Target, a STAS domain-containing protein from Streptomyces: MTKSAEFAEDGIPQGFVASGAHTYKSRGVATVTRDLSAPPDTWLLVVRGEFDRDTLPCLRAALDDAYAADAERIALDLSGVTFGDSSFLNELLEAHGHPGQLVLVGPFTGQIRRLFELTGTDQVLALAADRADAGLARHPG

Starting antibody Fv: VH: EVQLVQSGGDLVQPGGSLRLSCAVSGFTVDEFMMTWVRQAPGRGLEWVSLIIIERIKHYADSVKGRFTISRDNSKNTLYLQMNSLRVEDTAVYYCARFLNDLSPYKENDYWGQGTLVTVSS VL: DIQMTQSPSALSASVGDRVTITCQASQDIGNYVNWYQQKPGKAPKLLIYDADNLDTGVPSRFSGGGSGTDFTFTISSLQPEDIATYYCHQIYRQPLTFGQGTKVELK

The predicted pose of the binder on its target:
Amino acid sequence: MTKSAEFAEDGIPQGFVASGAHTYKSRGVATVTRDLSAPPDTWLLVVRGEFDRDTLPCLRAALDDAYAADAERIALDLSGVTFGDSSFLNELLEAHGHPGQLVLVGPFTGQIRRLFELTGTDQVLALAADRADAGLARHPG
Amino acid sequence: EVQLVQSGGDLVQPGGSLRLSCAVSGFTVDEFMMTWVRQAPGRGLEWVSLIIIERIKHYADSVKGRFTISRDNSKNTLYLQMNSLRVEDTAVYYCARFLNDLSPYKENDYWGQGTLVTVSS
Amino acid sequence: DIQMTQSPSALSASVGDRVTITCQASQDIGNYVNWYQQKPGKAPKLLIYDADNLDTGVPSRFSGGGSGTDFTFTISSLQPEDIATYYCHQIYRQPLTFGQGTKVELK
């Protein structure tokens, strides 16, 4: 498994773009989208791409908005995450420390599962195998 | 060439403190996860600590609360601060490079030469 | 914590003999086992990573196998320079425990 070092050419500024679609983008390969189909008490954030120090701002921004809204539950759908490093893990642990519930929704890639296993954070963070396991989707998925 | 050069071992009394250093060359100390492993005289290897990033550190139960792993990127050096030392902490301490940010393609194995810590009255 | 039970604790063998060392994990750890060689006064040296992969420069007489809970390490034809203590090491989950070691001696 190889992390891509290439970043997208689209020139999106560091940070995010909020354009009425509840979408947060970092440079290139990282996006977070709020999925409004979730129950009213839950912020469902669909996380896609590769996450490291340079791409984390979009995830941070989405989480900050959920905190500002006093979300009772945050569900991070990590099924579209192809790579996450230790800074990504640190962001998840920060989110775990905030008031309210945090659940991470799979399926998780082998790389992400390995990160959780090695560090023991799968014993701390609440993991759901998929959206159905988290009570968020009935199928087809 | 990758090298890990250790220093800081000494004879100390129980309850004392000591800081071990592991100076790294050939890579940047924050580029890999780093670990400490110890070996009491005549005994097997015992894992002591792992640093992933400054905020994510792990310790063996036998040293938790007494030992602190850290690194200084400006000096390219890994540290083990050992407080409240006990006789059973007497060992050769090794620093070692672990995983490169969880890349499965870089399972390189590099160890320091070891440094002896003796805790005795 | 994951315990690594290594056996035998010691063995004697002649040059040319096949040597087999086993390691049993207290839970399923996939293939996340490394094997190290250590000579007196020296740091450990990695021989086998992720159960069955030879590290660069390691002679082909060394091999590893297994998955889950049962792992083996084999020297197909013992050489005098292979006299050392060998350790299995699980790298699946912290705390990253070692087996107790197997001392290999010449007859």
């Amino acid at each position: 498994m190889t992390k891509s070092a290439e970043f997208a050419e689209d020139g999106i500024p560091q940070g995010f773009v909020a354009s009425g679609a509840h979408t947060y983008k970092s440079r290139g390969v990282a996006t977070v989208t709020r999925d409004l189909s979730a129950p009213p008490d839950t912020w469902l954030l669909v996380v896609r791409g590769e996450f490291d120090r340079d791409t984390l701002p979009c995830l941070r921004a989405a989480l900050d908005d959920a905190y500002a809204a006093d979300a009772e539950r945050i569900a991070l759908d990590l099924s579209g995450v192809t790579f996450g490093d230790s800074s990504f893990l640190n962001e998840l642990l920060e989110a775990h420390g905030h008031p309210g519930q945090l659940v991470l929704v799979g399926p998780f890639t082998g790389q992400i599962r390995r990160l959780f296993e090695l560090t023991g954070t799968d014993q701390v963070l609440a993991l759901a195998a998929d959206r159905a396991d988290a009570g968020l989707a009935r199928h087809p998925g | 060439e990758v090298q890990l050069v250790q220093s800081g071992g000494d004879l100390v009394q129980p309850g004392g403190s000591l800081r071990l250093s592991c100076a790294v060359s050939g890579f940047t100390v924050d580029e890999f996860m780093m670990t400490w492993v110890r070996q009491a005289p005549g005994r097997g290897l015992e894992w002591v600590s792992l640093i992933i990033i400054e905020r994510i550190k792990h310790y063996a139960d036998s040293v938790k609360g007494r030992f602190t792993i850290s690194r200084d990127n400006s000096k390219n050096t890994l540290y083990l601060q050992m407080n409240s030392l006990r006789v059973e902490d007497t060992a050769v301490y090794y620093c070692a490079r672990f995983l490169n940010d969880l890349s499965p393609y870089k399972e390189n194995d590099y160890w320091g030469q070891g440094t002896l810590v003796t805790v005795s009255s | 914590d994951i315990q690594m039970t290594q056996s035998p604790s010691a063995l004697s063998a002649s040059v040319g003999d096949r040597v087999t060392i086993t390691c049993q994990a207290s839970q399923d750890i996939g293939n996340y086992v490394n094997w190290y060689q250590q000579k007196p006064g020296k740091a450990p040296k990695l021989l086998i990573y992720d159960a069955d992969n030879l590290d660069t420069g390691v002679p082909s007489r060394f091999s590893g196998g297994g998955s889950g809970t049962d792992f083996t390490f084999t020297i197909s034809s013992l050489q005098p320079e292979d006299i050392a203590t060998y350790y299995c090491h699980q790298i699946y989950r912290q705390p990253l425990t070692f087996g107790q070691g197997t001392k290999v001696e010449l007859k």

In the starting model, heavy-chain CDR-H2 lay against target S86, L89, N90, L93, E94 and T119. The light chain met target R114, E117 and D122, and both chains touched L118. Numbering is sequential along each chain. All structures and binding outcomes were computed, not measured.

## Trial 1

With heavy-chain I52->K, I53->D and D101->S plus light-chain R93->H, predicted binding was far weaker than for the parent sequence. No reliable pose emerged. Charges replaced isoleucines that had packed on target T119, S86 and N90, and the arginine paired with target D122 was removed. Either change could have hurt.

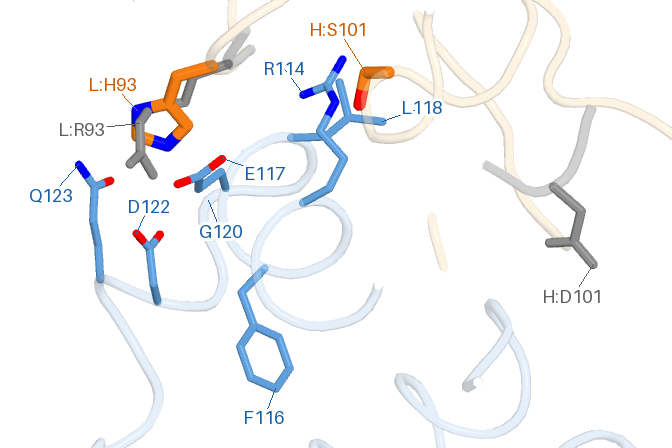
Light-chain R93->H and heavy-chain D101->S overlaid on the parent pose near target R114, E117 and D122, with old side chains gray, new ones orange and target residues blue. Dashes in these pictures mark polar contacts in a single prediction; the text counts only contacts that most of the models share.

## Trial 2

The heavy-chain I52->H, F98->M variant was predicted to bind worse. Histidine still touched target T119, but methionine lost the phenylalanine's contact with L118. Heavy-chain D101 gained a salt bridge to target R114, which apparently did not compensate.

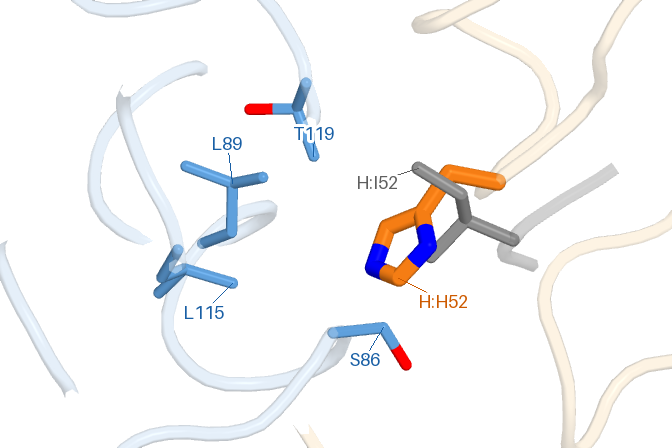
Heavy-chain I52->H near target S86, L89 and T119.

## Trial 3

Heavy-chain I52->V and I56->G were predicted to be detrimental together, and the pose became uncertain. Both shrank side chains, and glycine left nothing to cover target L89 and L93, plausibly costing hydrophobic burial.

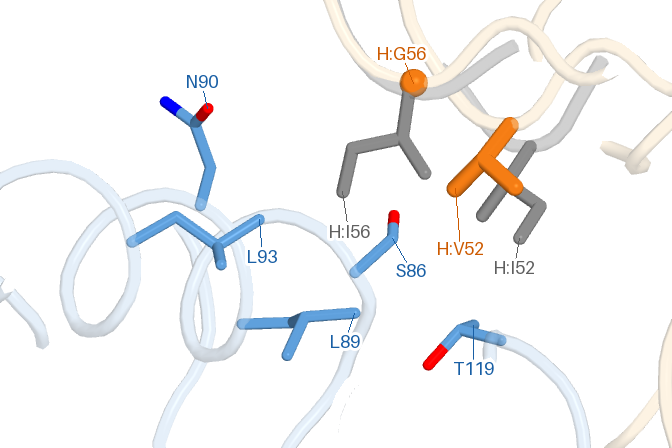
Heavy-chain I52->V and I56->G overlaid on the parent pose near target L89, L93 and T119.

## Trial 4

For heavy-chain I53->T with light-chain L96->V, computed binding stayed about level. Threonine kept the contact with target N90 but lost S86, while valine, like leucine, only grazed L118. New contacts, including heavy-chain D101 with target R114, may have offset the loss.

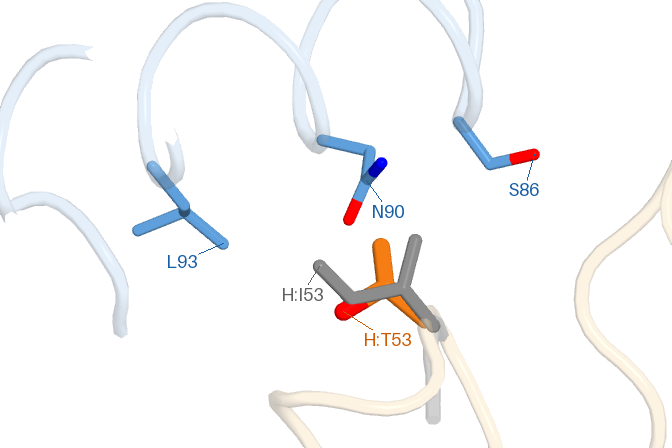
Heavy-chain I53->T beside target S86 and N90.

## Trial 5

With heavy-chain I52->P and D101->Y, predicted binding matched the parent sequence. Proline kept the packing on target T119. Tyrosine reached target L115, whereas aspartate had only brushed D85 and S86. However, heavy-chain I56 exchanged target L89 for T121, and light-chain R93 lost its hydrogen bond to the target E117 backbone.

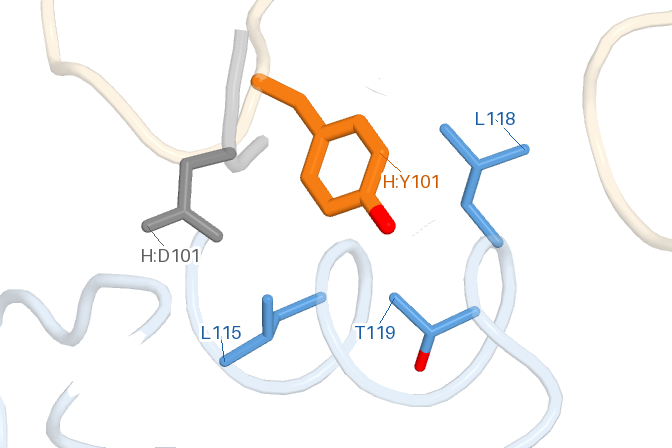
Heavy-chain D101->Y near target L115, L118 and T119.

## Trial 6

The variant with heavy-chain F98->L and light-chain R93->Y bound about equally in the model. The new leucine missed target L118, though heavy-chain L102 moved onto it. Tyrosine packed on target E117 but lost arginine's hydrogen bond and its D122 salt bridge, so that bridge seemed dispensable here. The parent sequence was still the starting design.

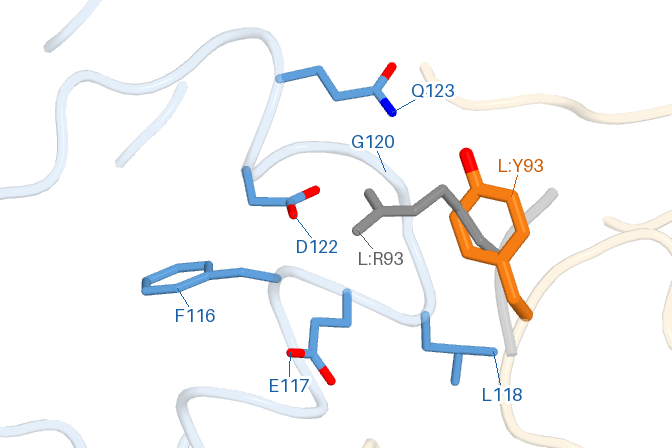
Light-chain R93->Y near target E117 and D122.

## Trial 7

Heavy-chain S103->T and P104->R were predicted to be beneficial, and the variant became the parent sequence. Neither old CDR-H3 residue had held a steady contact. Arginine now formed salt bridges with target E50 and D52 and packed on F83, which threonine grazed. Heavy-chain L102 also gained target L118. A long, positive side chain suited this acidic loop patch and was the likelier contributor, though it was not tested alone.

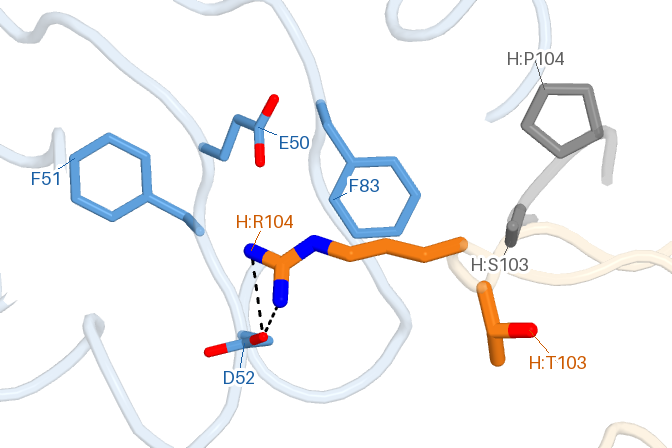
Heavy-chain P104->R and S103->T near target E50, D52 and F83.

## Trial 8

For heavy-chain T28->D, E31->R, L99->K and N108->D, computed binding went up, and all four were carried forward. None of the old residues had a steady target contact. Among the new ones, only R31 approached the target, near the like-charged R53. The contacts did not explain the gain.

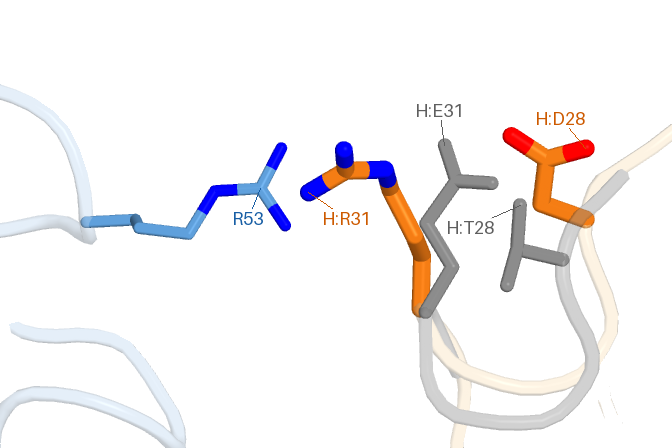
Heavy-chain E31->R and T28->D with target R53.

## Trial 9

With heavy-chain I53->L and I56->V, predicted binding was weaker than for the parent sequence. Leucine held target S86 but lost N90. The shorter valine only skimmed target L89 and L93, where isoleucine had packed. CDR-H2 probably fitted this helix more loosely.

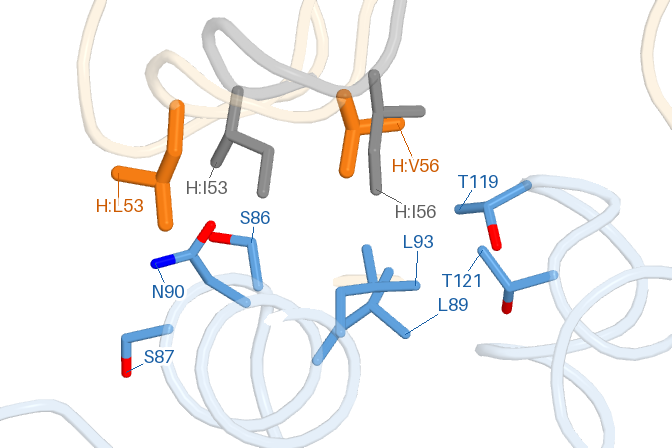
Heavy-chain I56->V and I53->L near target S86, L89, N90 and L93.

## Trial 10

The heavy-chain N100->F, L102->N variant was predicted to bind about equally. Phenylalanine extended position 100 from target L118 to Q111, R114 and L115, while asparagine gave up leucine's packing on L115 and L118. One hydrophobic side chain seemed to stand in for another, although target R114 lost a salt bridge and a hydrogen bond.

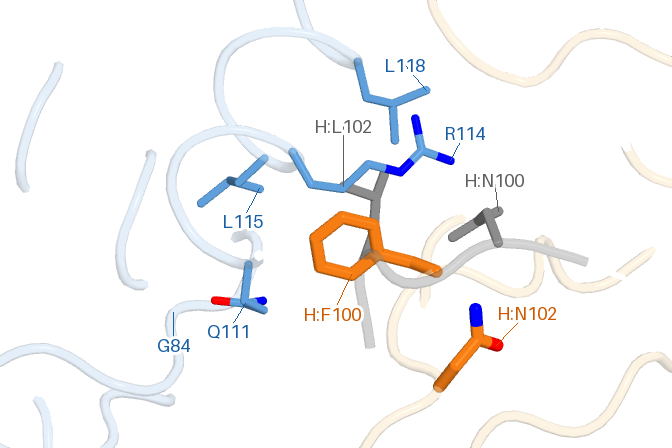
Heavy-chain N100->F and L102->N near target Q111, R114, L115 and L118.

## Trial 11

Heavy-chain L102->S and R104->E were predicted to be highly detrimental. Serine left target L115 and L118 and merely brushed F83. Glutamate lost the salt bridges to target E50 and D52 and put negative charge near D52 and D85. Repulsion and lost packing probably combined.

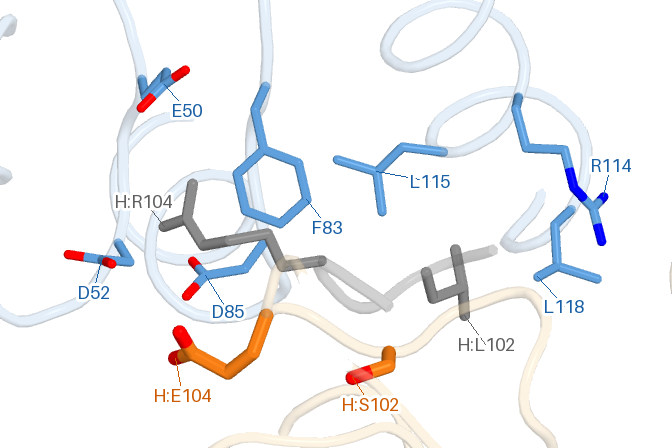
Heavy-chain L102->S and R104->E near target E50, D52, D85, L115 and L118.

## Trial 12

For heavy-chain I52->L with I56->V, computed binding rose, and the variant became the parent sequence. Position 52 shifted from target T119 to S86, and position 56 from L89 and L93 to T119. Light-chain Q94 regained a backbone hydrogen bond with target L118. The same valine had appeared in the weaker variant of trial 9, suggesting that its effect depended on its neighbours.

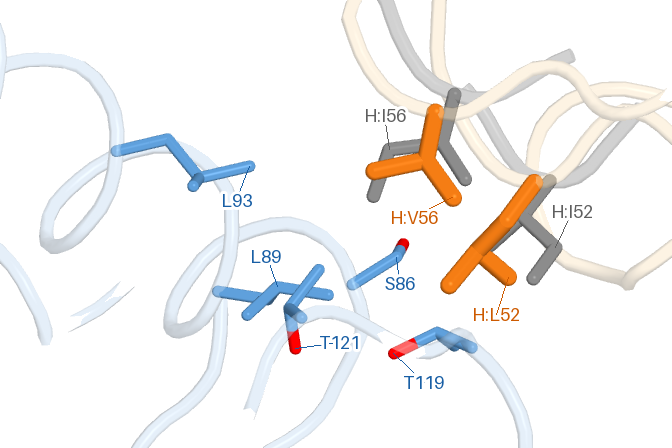
Heavy-chain I56->V and I52->L near target S86, L89, L93 and T119.

## Trial 13

With heavy-chain I53->N, E54->D and E107->D plus light-chain G30->D, predicted binding was weaker. Asparagine traded packing on target S86 and N90 for a hydrogen bond to the S86 backbone. The other positions had no steady contact before or after, making that trade a plausible but unproven cause.

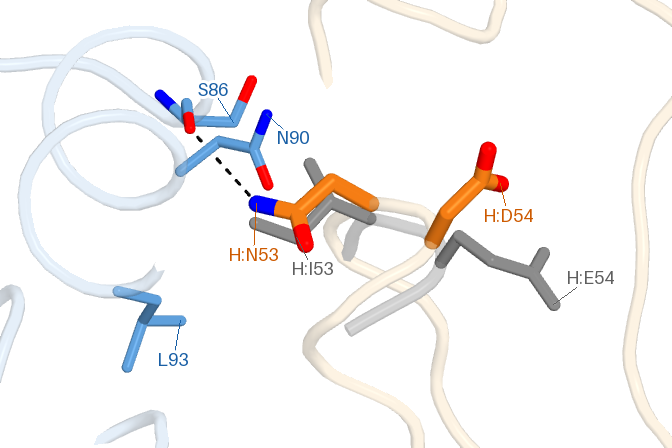
Heavy-chain I53->N and E54->D near target S86 and N90.

## Trial 14

The heavy-chain I53->L, F98->L variant bound about equally in the model and was not kept. Unlike in trial 9, L53 retained both target S86 and N90, and it added L89. Position 98 had no steady contact with either side chain, so it apparently had little to lose.

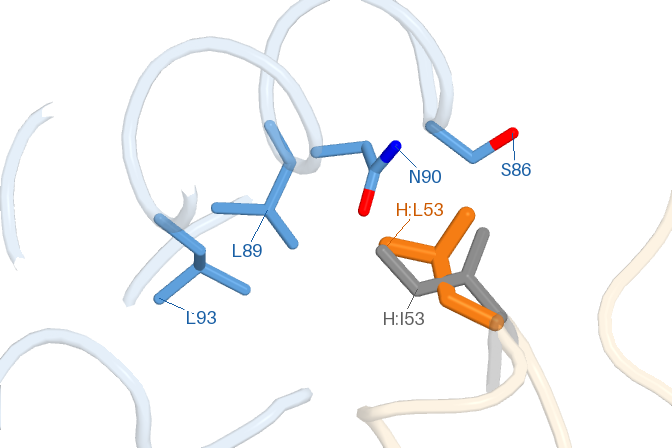
Heavy-chain I53->L near target S86, L89 and N90.

## Trial 15

Heavy-chain L102->Y and light-chain R93->D were predicted to be highly detrimental, leaving no dependable pose. Tyrosine may have crowded target L115 and L118, where leucine had packed. Aspartate may have been repelled by target E117 and D122, both former partners of the arginine.

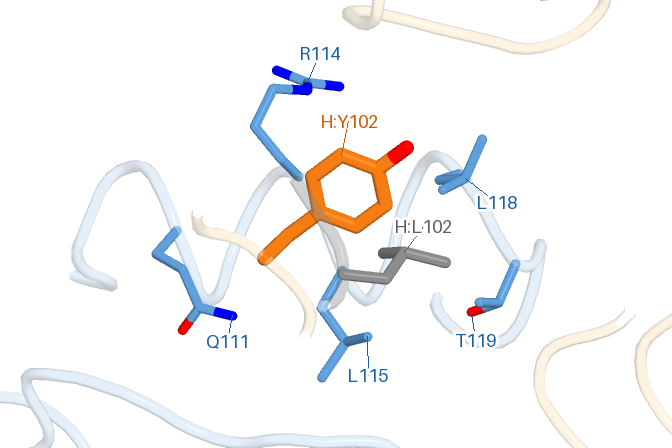
Heavy-chain L102->Y near target R114, L115 and L118.

## The resulting design

The best design came from trial 12 and carried heavy-chain T28->D, E31->R, I52->L, I56->V, L99->K, S103->T, P104->R and N108->D. It was predicted to bind far better than the start, with a confidently modelled interface.

Its sequence: VH: EVQLVQSGGDLVQPGGSLRLSCAVSGFDVDRFMMTWVRQAPGRGLEWVSLILIERVKHYADSVKGRFTISRDNSKNTLYLQMNSLRVEDTAVYYCARFKNDLTRYKEDDYWGQGTLVTVSS VL: DIQMTQSPSALSASVGDRVTITCQASQDIGNYVNWYQQKPGKAPKLLIYDADNLDTGVPSRFSGGGSGTDFTFTISSLQPEDIATYYCHQIYRQPLTFGQGTKVELK

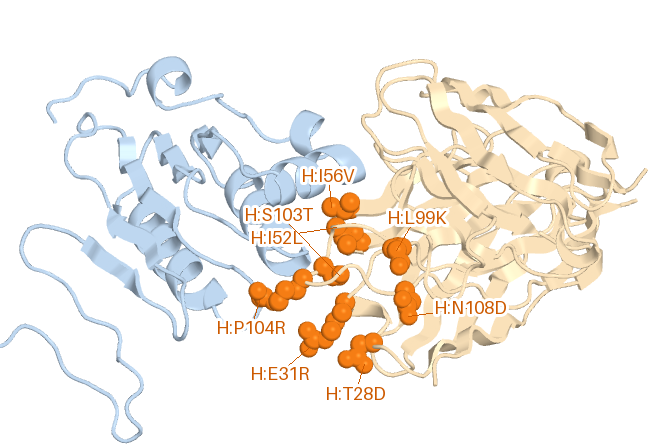
The final complex, with the target pale blue, the binder pale orange and side chains differing from the start as orange spheres.

The predictions favored hydrophobic cover for target L115 and L118, supplied by heavy-chain L102 and M33, with F100 a possible substitute for L102. They also favored arginine at heavy-chain 104, facing target E50, D52 and F83. In CDR-H2, aliphatic heavy-chain L52, I53 and V56 fitted against target S86, N90 and T119, and were best judged as a group.

Polar contacts completed the modelled interface. Heavy-chain R55 bonded to target N90, and heavy-chain D101 paired with target R114. The backbone of light-chain 91, 92 and 94 bonded to target R114 and L118. Light-chain R93 met target E117 and D122, though tyrosine was tolerated there in one combination.

The predictions disfavored variants with acidic residues at heavy-chain 104 or light-chain 93, charges at heavy-chain 52 and 53, or glycine at heavy-chain 56. Every trial combined mutations, so these single-position preferences remained inferences.